# Reading a minibinder's interface with the protease Prp

Our target is Prp, a ribosomal processing cysteine protease from Oscillospiraceae: MIQCRFLVDSENACCVGIEFSGHAGGEKGTDIVCAAVSSAVYLTANAVTDVLFVKADITAEDGYLRLQIPVADEPKCRPFFRALEVHIQNLREEYPKSINMSNKEV

We begin with this minibinder of 88 residues: MSRFSLDFFDSEEALRFALKHQLQSYRTVLREQPDSPEIREILAAIERMLEIVDGDGWLERLAEISDASPAFLRIFLRAFIRFRLRRS

In silico complex, binder last:
Amino acid sequence: MIQCRFLVDSENACCVGIEFSGHAGGEKGTDIVCAAVSSAVYLTANAVTDVLFVKADITAEDGYLRLQIPVADEPKCRPFFRALEVHIQNLREEYPKSINMSNKEV
Amino acid sequence: MSRFSLDFFDSEEALRFALKHQLQSYRTVLREQPDSPEIREILAAIERMLEIVDGDGWLERLAEISDASPAFLRIFLRAFIRFRLRRS
Repeated sequence: MIQCRFLVDSENACCVGIEFSGHAGGEKGTDIVCAAVSSAVYLTANAVTDVLFVKADITAEDGYLRLQIPVADEPKCRPFFRALEVHIQNLREEYPKSINMSNKEV
Repeated sequence: MSRFSLDFFDSEEALRFALKHQLQSYRTVLREQPDSPEIREILAAIERMLEIVDGDGWLERLAEISDASPAFLRIFLRAFIRFRLRRS
């Protein structure tokens, strides 16, 4: 089960990040959905830091990534977070047993 | 690198699946934006990339056009390609 949590700023009620965790229960090459989710999360992290030049707080370990931006930078990151949300939602509709989406207040 | 390593993805089909879904997701977001010549250009490029991704030799063909894509999609494709290269 893949866990995707969008980090919502409690004061502004806006998305300021994502927390990704979990492994598909299979071996390498057996969970295409996990690769599709994780690649999108890392792409978003790279876009935020290397394209938008936002000073994001990033923690990355095996099977886990947390990305959080300053709330002041949310407007320019919003299209990337929205695209990530749409991406994960579309995958969840196709693979509802593989992905859990939720919000987490920060 | 002479070829794209699939270290993050176990196969080119897994990479195709992931890229196709991401392109579709960006198309959805861009369709929500106010109409403009820039948005129309980016959407046209996404449609072209979606056509390429379904065909033979798709990865090489996408790499060939990445620099010719609208600025937004060049940023997107470079981030995707850079992410993959960082793992090889």

The site lies largely on the target's helices. Binder helix 1 runs from target I32 and A36, past H87, to R82. Binder helix 4 covers target L43 and V51, while F8, in the binder's N-terminal loop, rests against target A35, S38, S39 and Y42.

Every structure and outcome here is a computed prediction of the interface and its quality, untested by experiment. Each mutant is made from the current lead, the best design so far, and compared with it. Swap positions always refer to the binder.

## Helices 1 and 4 and the loops

We start with H to M at position 21, which is predicted to destabilize the complex. Binder H21, in helix 1, lies against target L91 and forms a hydrogen bond with target E94. Methionine cannot supply that bond, which may matter in this background, but the mutant has no reliable pose to confirm it. We keep the starting design.

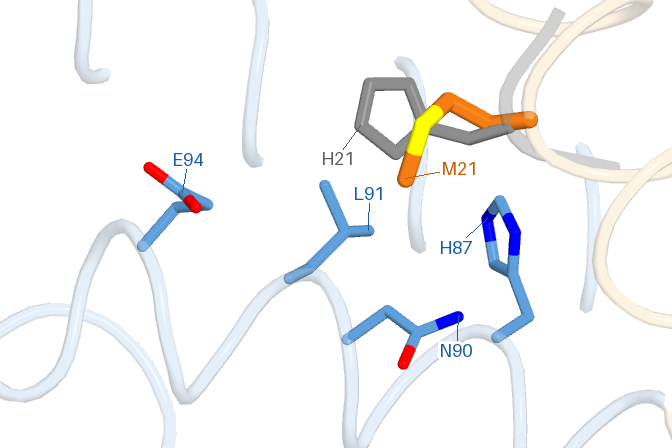
H to M at position 21, with the old side chain gray, the new one orange, and target H87, N90, L91 and E94 blue. The close-ups each come from a single predicted structure, whose polar contacts are dashed; the description keeps to bonds found in a majority of the models.

Next come F to Y at position 80 and R to E at position 86, and computed binding goes down. Binder F80, in helix 4, touches target L43, whereas binder R86 sits in a loop with no lasting partner. A hydroxyl beside leucine could be costly, as could the charge reversal. The mutant's placement is uncertain, and we cannot separate the two.

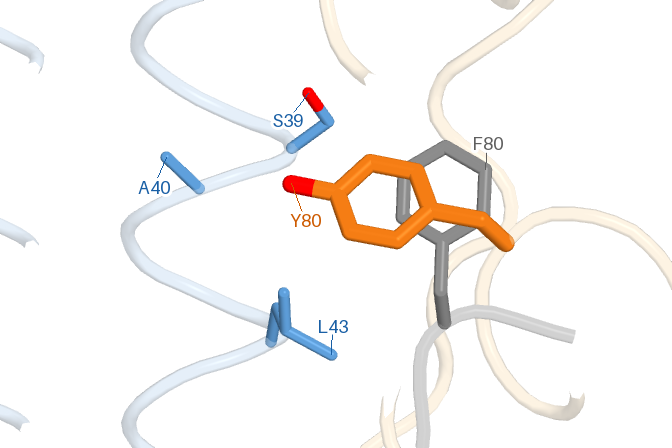
F to Y at position 80, overlaid on the earlier pose beside target S39, A40 and L43.

The pair E to Y at position 32 and F to Y at position 76 is strongly disfavored by the calculation. Binder E32, in helix 1, makes a salt bridge with target R82, and binder F76, in helix 4, meets target L43. One tyrosine removes a paired charge and the other adds polarity to a greasy contact. Either might hurt, though we have no trustworthy structure to inspect.

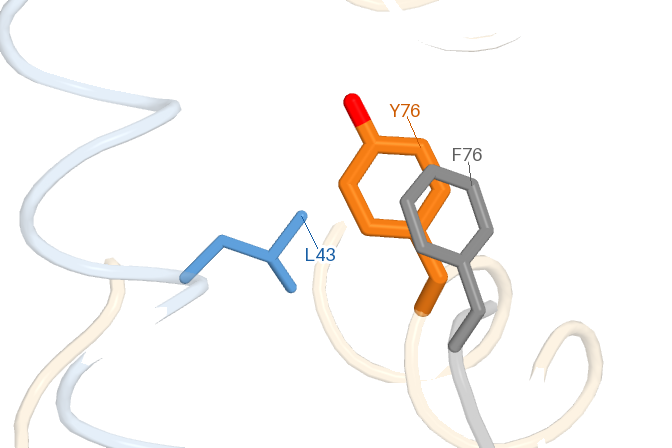
F to Y at position 76, overlaid on the earlier pose beside target L43.

With V to S at position 29 and R to M at position 82, computed binding falls sharply. Binder V29, in helix 1, nestles against target R82 and A83. The binder's own R82, in helix 4, has no steady contact. The small, polar serine is the likelier cause, but the swaps come together and the new pose is unresolved.

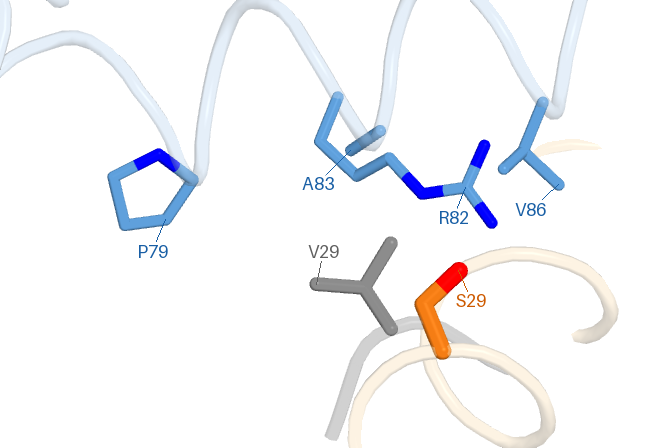
V to S at position 29, overlaid on the earlier pose near target P79, R82, A83 and V86.

Now take F to Q at position 8 with E to Y at position 32, a mutant predicted to destabilize the complex greatly. It gives up both the ring lying along target A35, S38, S39 and Y42 and the charge paired with target R82, and no dependable pose emerges. Both mutants with binder Y32 fare badly, which suggests that the salt bridge matters, although neither isolates it.

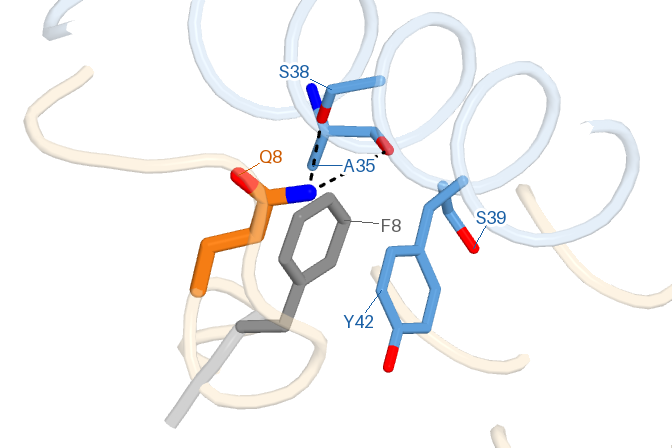
F to Q at position 8, with target A35, S38, S39 and Y42.

A to I at position 79 is predicted to stabilize the complex greatly. This helix 4 residue touches target L43 before and after the swap, while binder F8 loses its contact with target A35. Those partners alone don't explain the gain. Plausibly, the larger, branched side chain fills space against the leucine that alanine leaves open. This mutant becomes the current lead.

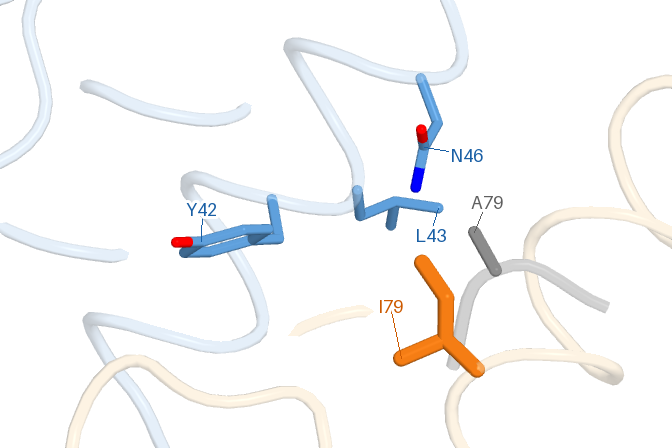
A to I at position 79 near target Y42, L43 and N46, with the old binder overlaid on the new pose.

For S to N at position 2 together with S to D at position 36, computed binding goes up. Neither loop serine has a steady partner. Binder N2 has none either, and D36 only grazes target P79. The pose shifts, however, bringing binder helix 2 into play: its E38 meets target F80, and its I39 meets target P79 and F80. The benefit may therefore be indirect. We carry both swaps forward.

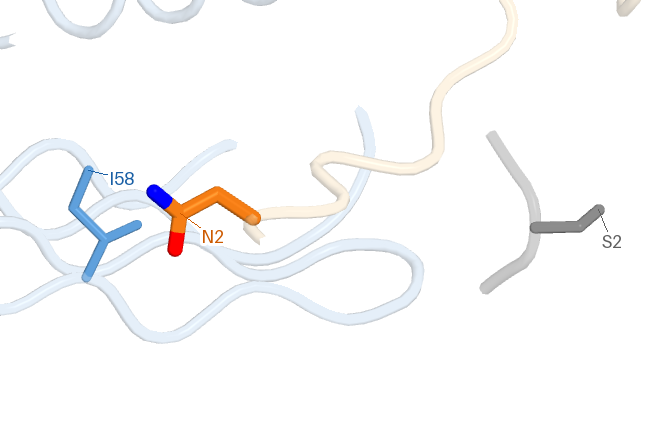
S to N at position 2 with target I58, the old binder overlaid on the new pose.

## The middle of helix 1

S to I at position 25 is heavily disfavored by the calculation. Binder S25 fits against target V86 and H87 and forms a hydrogen bond to the H87 backbone. Isoleucine removes the hydroxyl and adds bulk where the helices approach closely. Crowding is a reasonable guess, though the mutant cannot be placed with confidence.

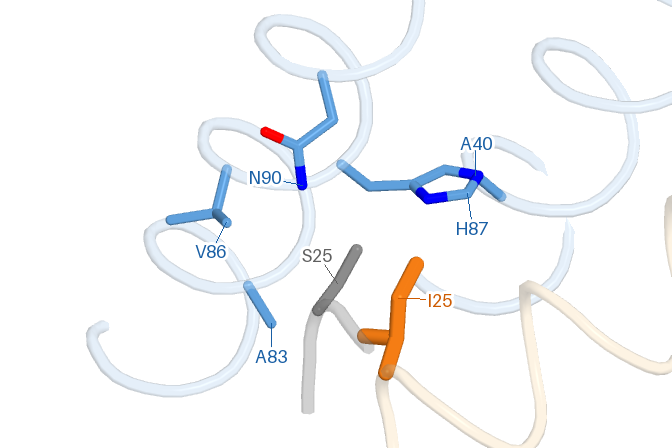
S to I at position 25, among target A40, A83, V86, H87 and N90.

S to E at position 25 sends computed binding far down. Again there is no reliable pose. Glutamate is polar, but it is longer than serine and would bring a charge up against target V86 and H87. Since greasy and charged replacements both suffer, we can infer that room here is limited.

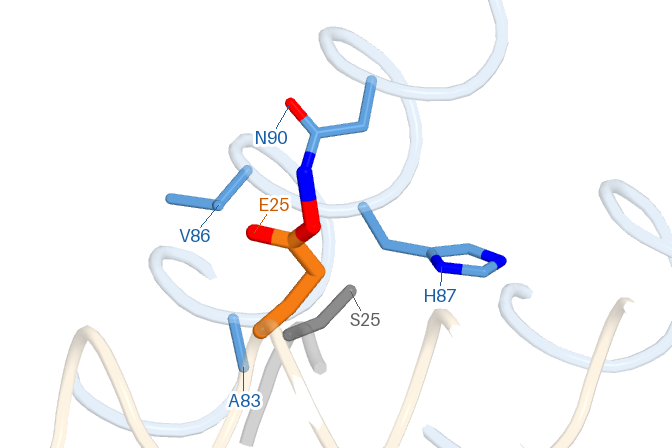
S to E at position 25, facing target A83, V86, H87 and N90.

Combining Q to N at position 22 with S to A at position 25 is predicted to destabilize the complex. Binder Q22 rests on target A40 and H87, while the shorter N22 leaves A40 and forms hydrogen bonds to target S39 and H87. Binder A25 retains serine's neighbors but loses the backbone bond.

Elsewhere, binder H21 gains target H87 and binder Y26 gains target L43. But binder I79 leaves L43, and binder R78 loses a salt bridge to target D50. The new bonds apparently don't repay these losses, and the current lead stands.

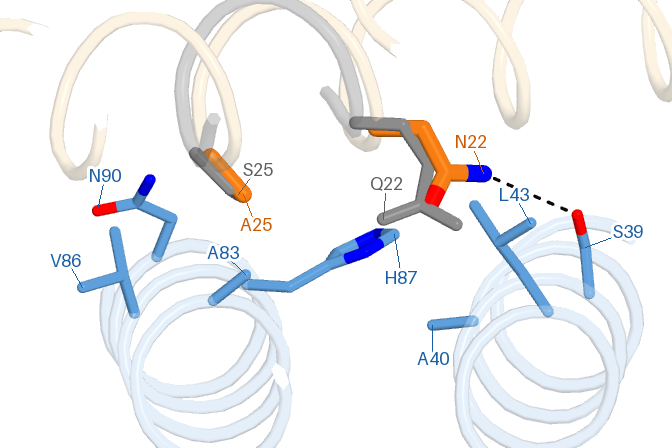
Q to N at position 22 and S to A at position 25, with target S39, A40, L43, V86 and H87.

The calculation disfavors N to R at position 2 paired with Y to F at position 26. Where binder N2 has no steady partner, R2 merely brushes target H23, A24, D31 and C34. Binder F26 keeps tyrosine's contacts with target F80 and A83 and adds L43. Binder L6 and F80 also reach target Y42 and S39, respectively. These added contacts don't explain the decline, and the lost hydroxyl is only one possible cause.

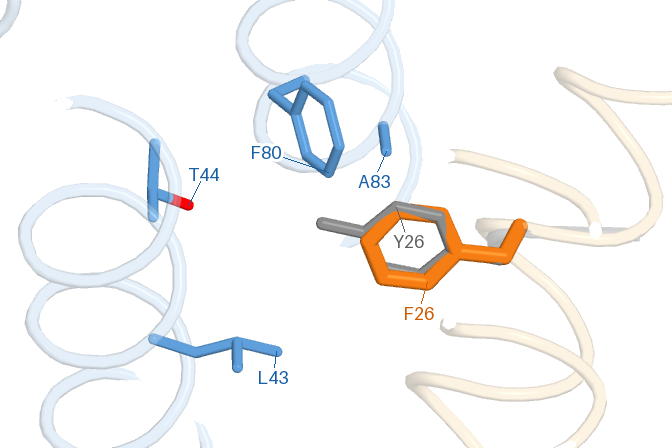
Y to F at position 26, with target L43, T44, F80 and A83.

## The N-terminal loop

F to A at position 8 leaves computed binding about the same. In the current lead, binder F8 touches target S38. In the mutant, the pose shifts and A8 touches target A35. The ring seems dispensable in this background, which cautions us against blaming the earlier glutamine mutant on its loss. With no gain, F8 stays.

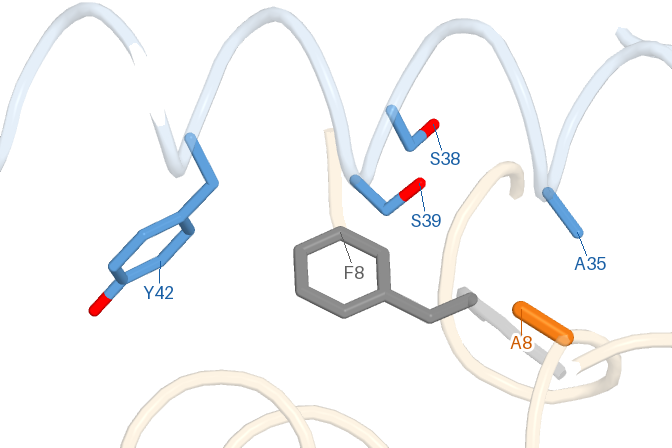
F to A at position 8, beside target A35, S38, S39 and Y42.

R to L at position 3 with F to L at position 76 is favored by the calculation. Binder R3 hardly reaches target A60, but L3 settles among target I2, F20, S21, C34, V37, S38 and G63, a largely nonpolar pocket suited to leucine. Its backbone forms hydrogen bonds with the backbones of target G22 and G63.

The neighbors join in. Binder M1 touches target D31 and makes a backbone bond to target A24, and binder N2 forms a hydrogen bond to target D62. In helix 4, L76 simply keeps phenylalanine's contact with target L43. The structure points to position 3, although neither swap is tested alone. Both enter the current lead.

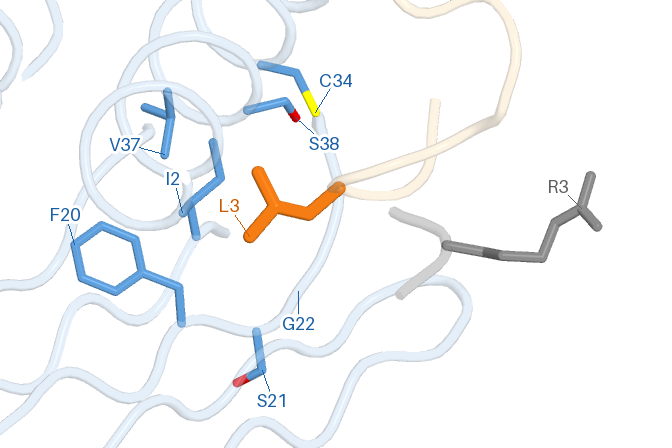
R to L at position 3 among target I2, F20, S21, G22, C34, V37 and S38, with the old binder overlaid on the new pose.

## Around target F80 and E94

After Q to R at position 24 and E to V at position 38, computed binding is essentially unchanged. In helix 1, binder Q24 skims target N90, whereas R24 forms a salt bridge with target E94. In helix 2, valine touches target F80 just as glutamate does. An exposed salt bridge competes with water, which may be why it adds little. Neither swap is kept.

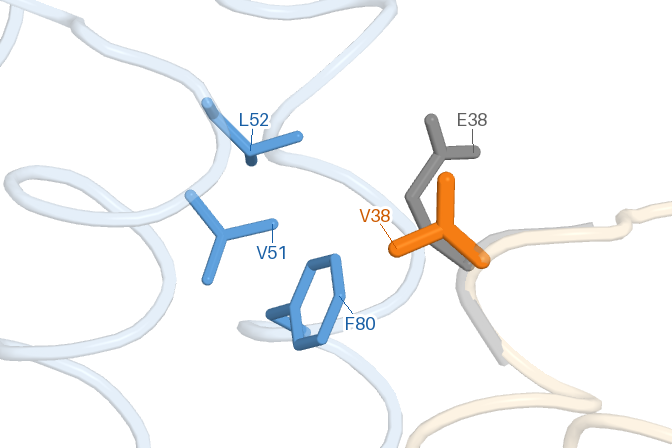
E to V at position 38, near target V51, L52 and F80.

H to M at position 21 with F to M at position 83 is neither favored nor disfavored by the calculation. Binder M21 loses the bond to target E94 but keeps L91 and adds N90. Loop position 83 has no lasting contact either way. Recall that M21 alone is disfavored in the starting design. Perhaps the more extensive interface now tolerates it, or the second swap compensates. The current lead stays.

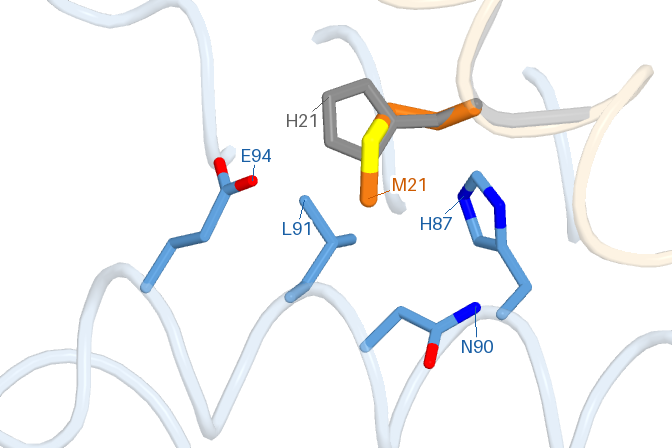
H to M at position 21, beside target H87, N90, L91 and E94.

Q to T at position 22 plus Y to W at position 26 is predicted to destabilize the complex severely. Binder T22 loses target A40 and only grazes L43 and H87. Binder W26 keeps target F80 and A83 and extends to P79, while helix 2 loses its E38 and I39 contacts with that patch. The larger ring may displace its neighbors, though threonine could share the blame.

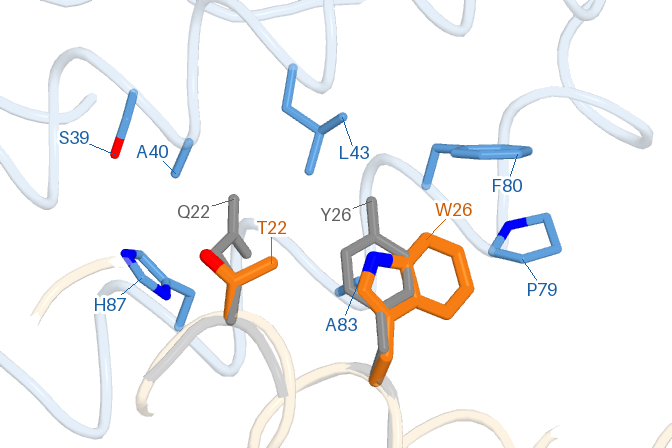
Y to W at position 26 and Q to T at position 22, with target A40, L43, P79, F80, A83 and H87.

When Y to W at position 26 comes with F to M at position 83, computed binding drops steeply. Binder W26 retains target F80 and A83, binder M83 now reaches target S39 and Y42, and the N-terminal loop gains contacts at target G22 and G63. Yet binder S25, V29 and M1 lose target V86, P79 and D31, respectively. Since M83 also appears in a neutral mutant, suspicion falls on tryptophan disturbing the fit of helix 1.

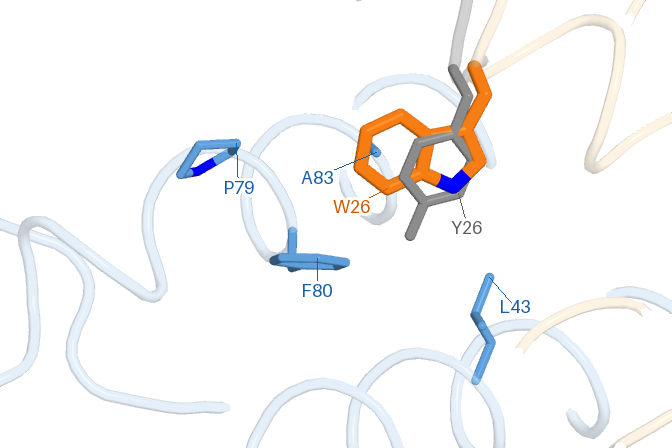
Y to W at position 26, with target L43, P79, F80 and A83.

The calculation strongly disfavors H to M at position 21 with Y to L at position 26. Binder M21 keeps target L91 without the E94 bond. Binder L26 loses target F80 and scarcely reaches L43 and A83. Binder V29 and F72 gain target V86 and L43, respectively, but binder S25 and T28 leave V86, and binder F17 leaves target Y95. Given the earlier neutral pair containing M21, leucine's shorter reach is the likelier problem.

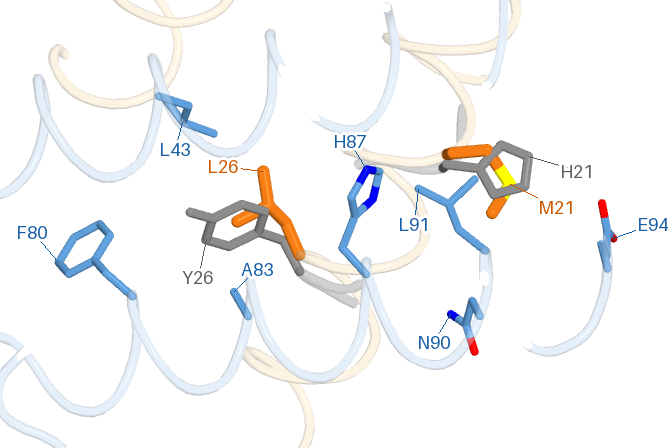
H to M at position 21 and Y to L at position 26, with target L43, F80, A83, L91 and E94.

## The whole interface

The best design carries S to N at position 2, R to L at position 3, S to D at position 36, F to L at position 76 and A to I at position 79. Its computed binding is far above that of the start, and its interface is predicted with confidence.

Here is its sequence: MNLFSLDFFDSEEALRFALKHQLQSYRTVLREQPDDPEIREILAAIERMLEIVDGDGWLERLAEISDASPAFLRILLRIFIRFRLRRS

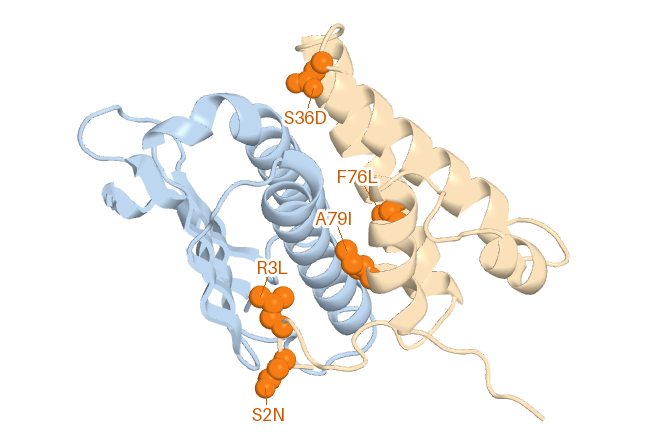
The final complex, with the target pale blue, the binder pale orange and the changed side chains as orange spheres.

So what does this target want? The predictions favor nonpolar side chains from helix 4 around target L43, most clearly isoleucine at position 79, alongside L76. They also favor an N-terminal loop held by backbone hydrogen bonds, with binder L3 in the pocket by target F20 and V37 and binder F4 against target V41, Y42 and Y64.

Along helix 1, the predictions favor keeping Q22, a small serine at 25, tyrosine at 26, nonpolar V29 and acidic E32 opposite target R82, with helix 2 resting on target P79 and F80. Positions 8, 24 and 38 appear more forgiving, and position 21 depends on context.

The calculations argue most directly against bulk at position 25. Paired swaps also warn against replacing Y26, especially with tryptophan or leucine, against shortening Q22, and against adding hydroxyls at positions 76 and 80. A new contact is expected to help most when the surrounding helices can keep the ones they already have.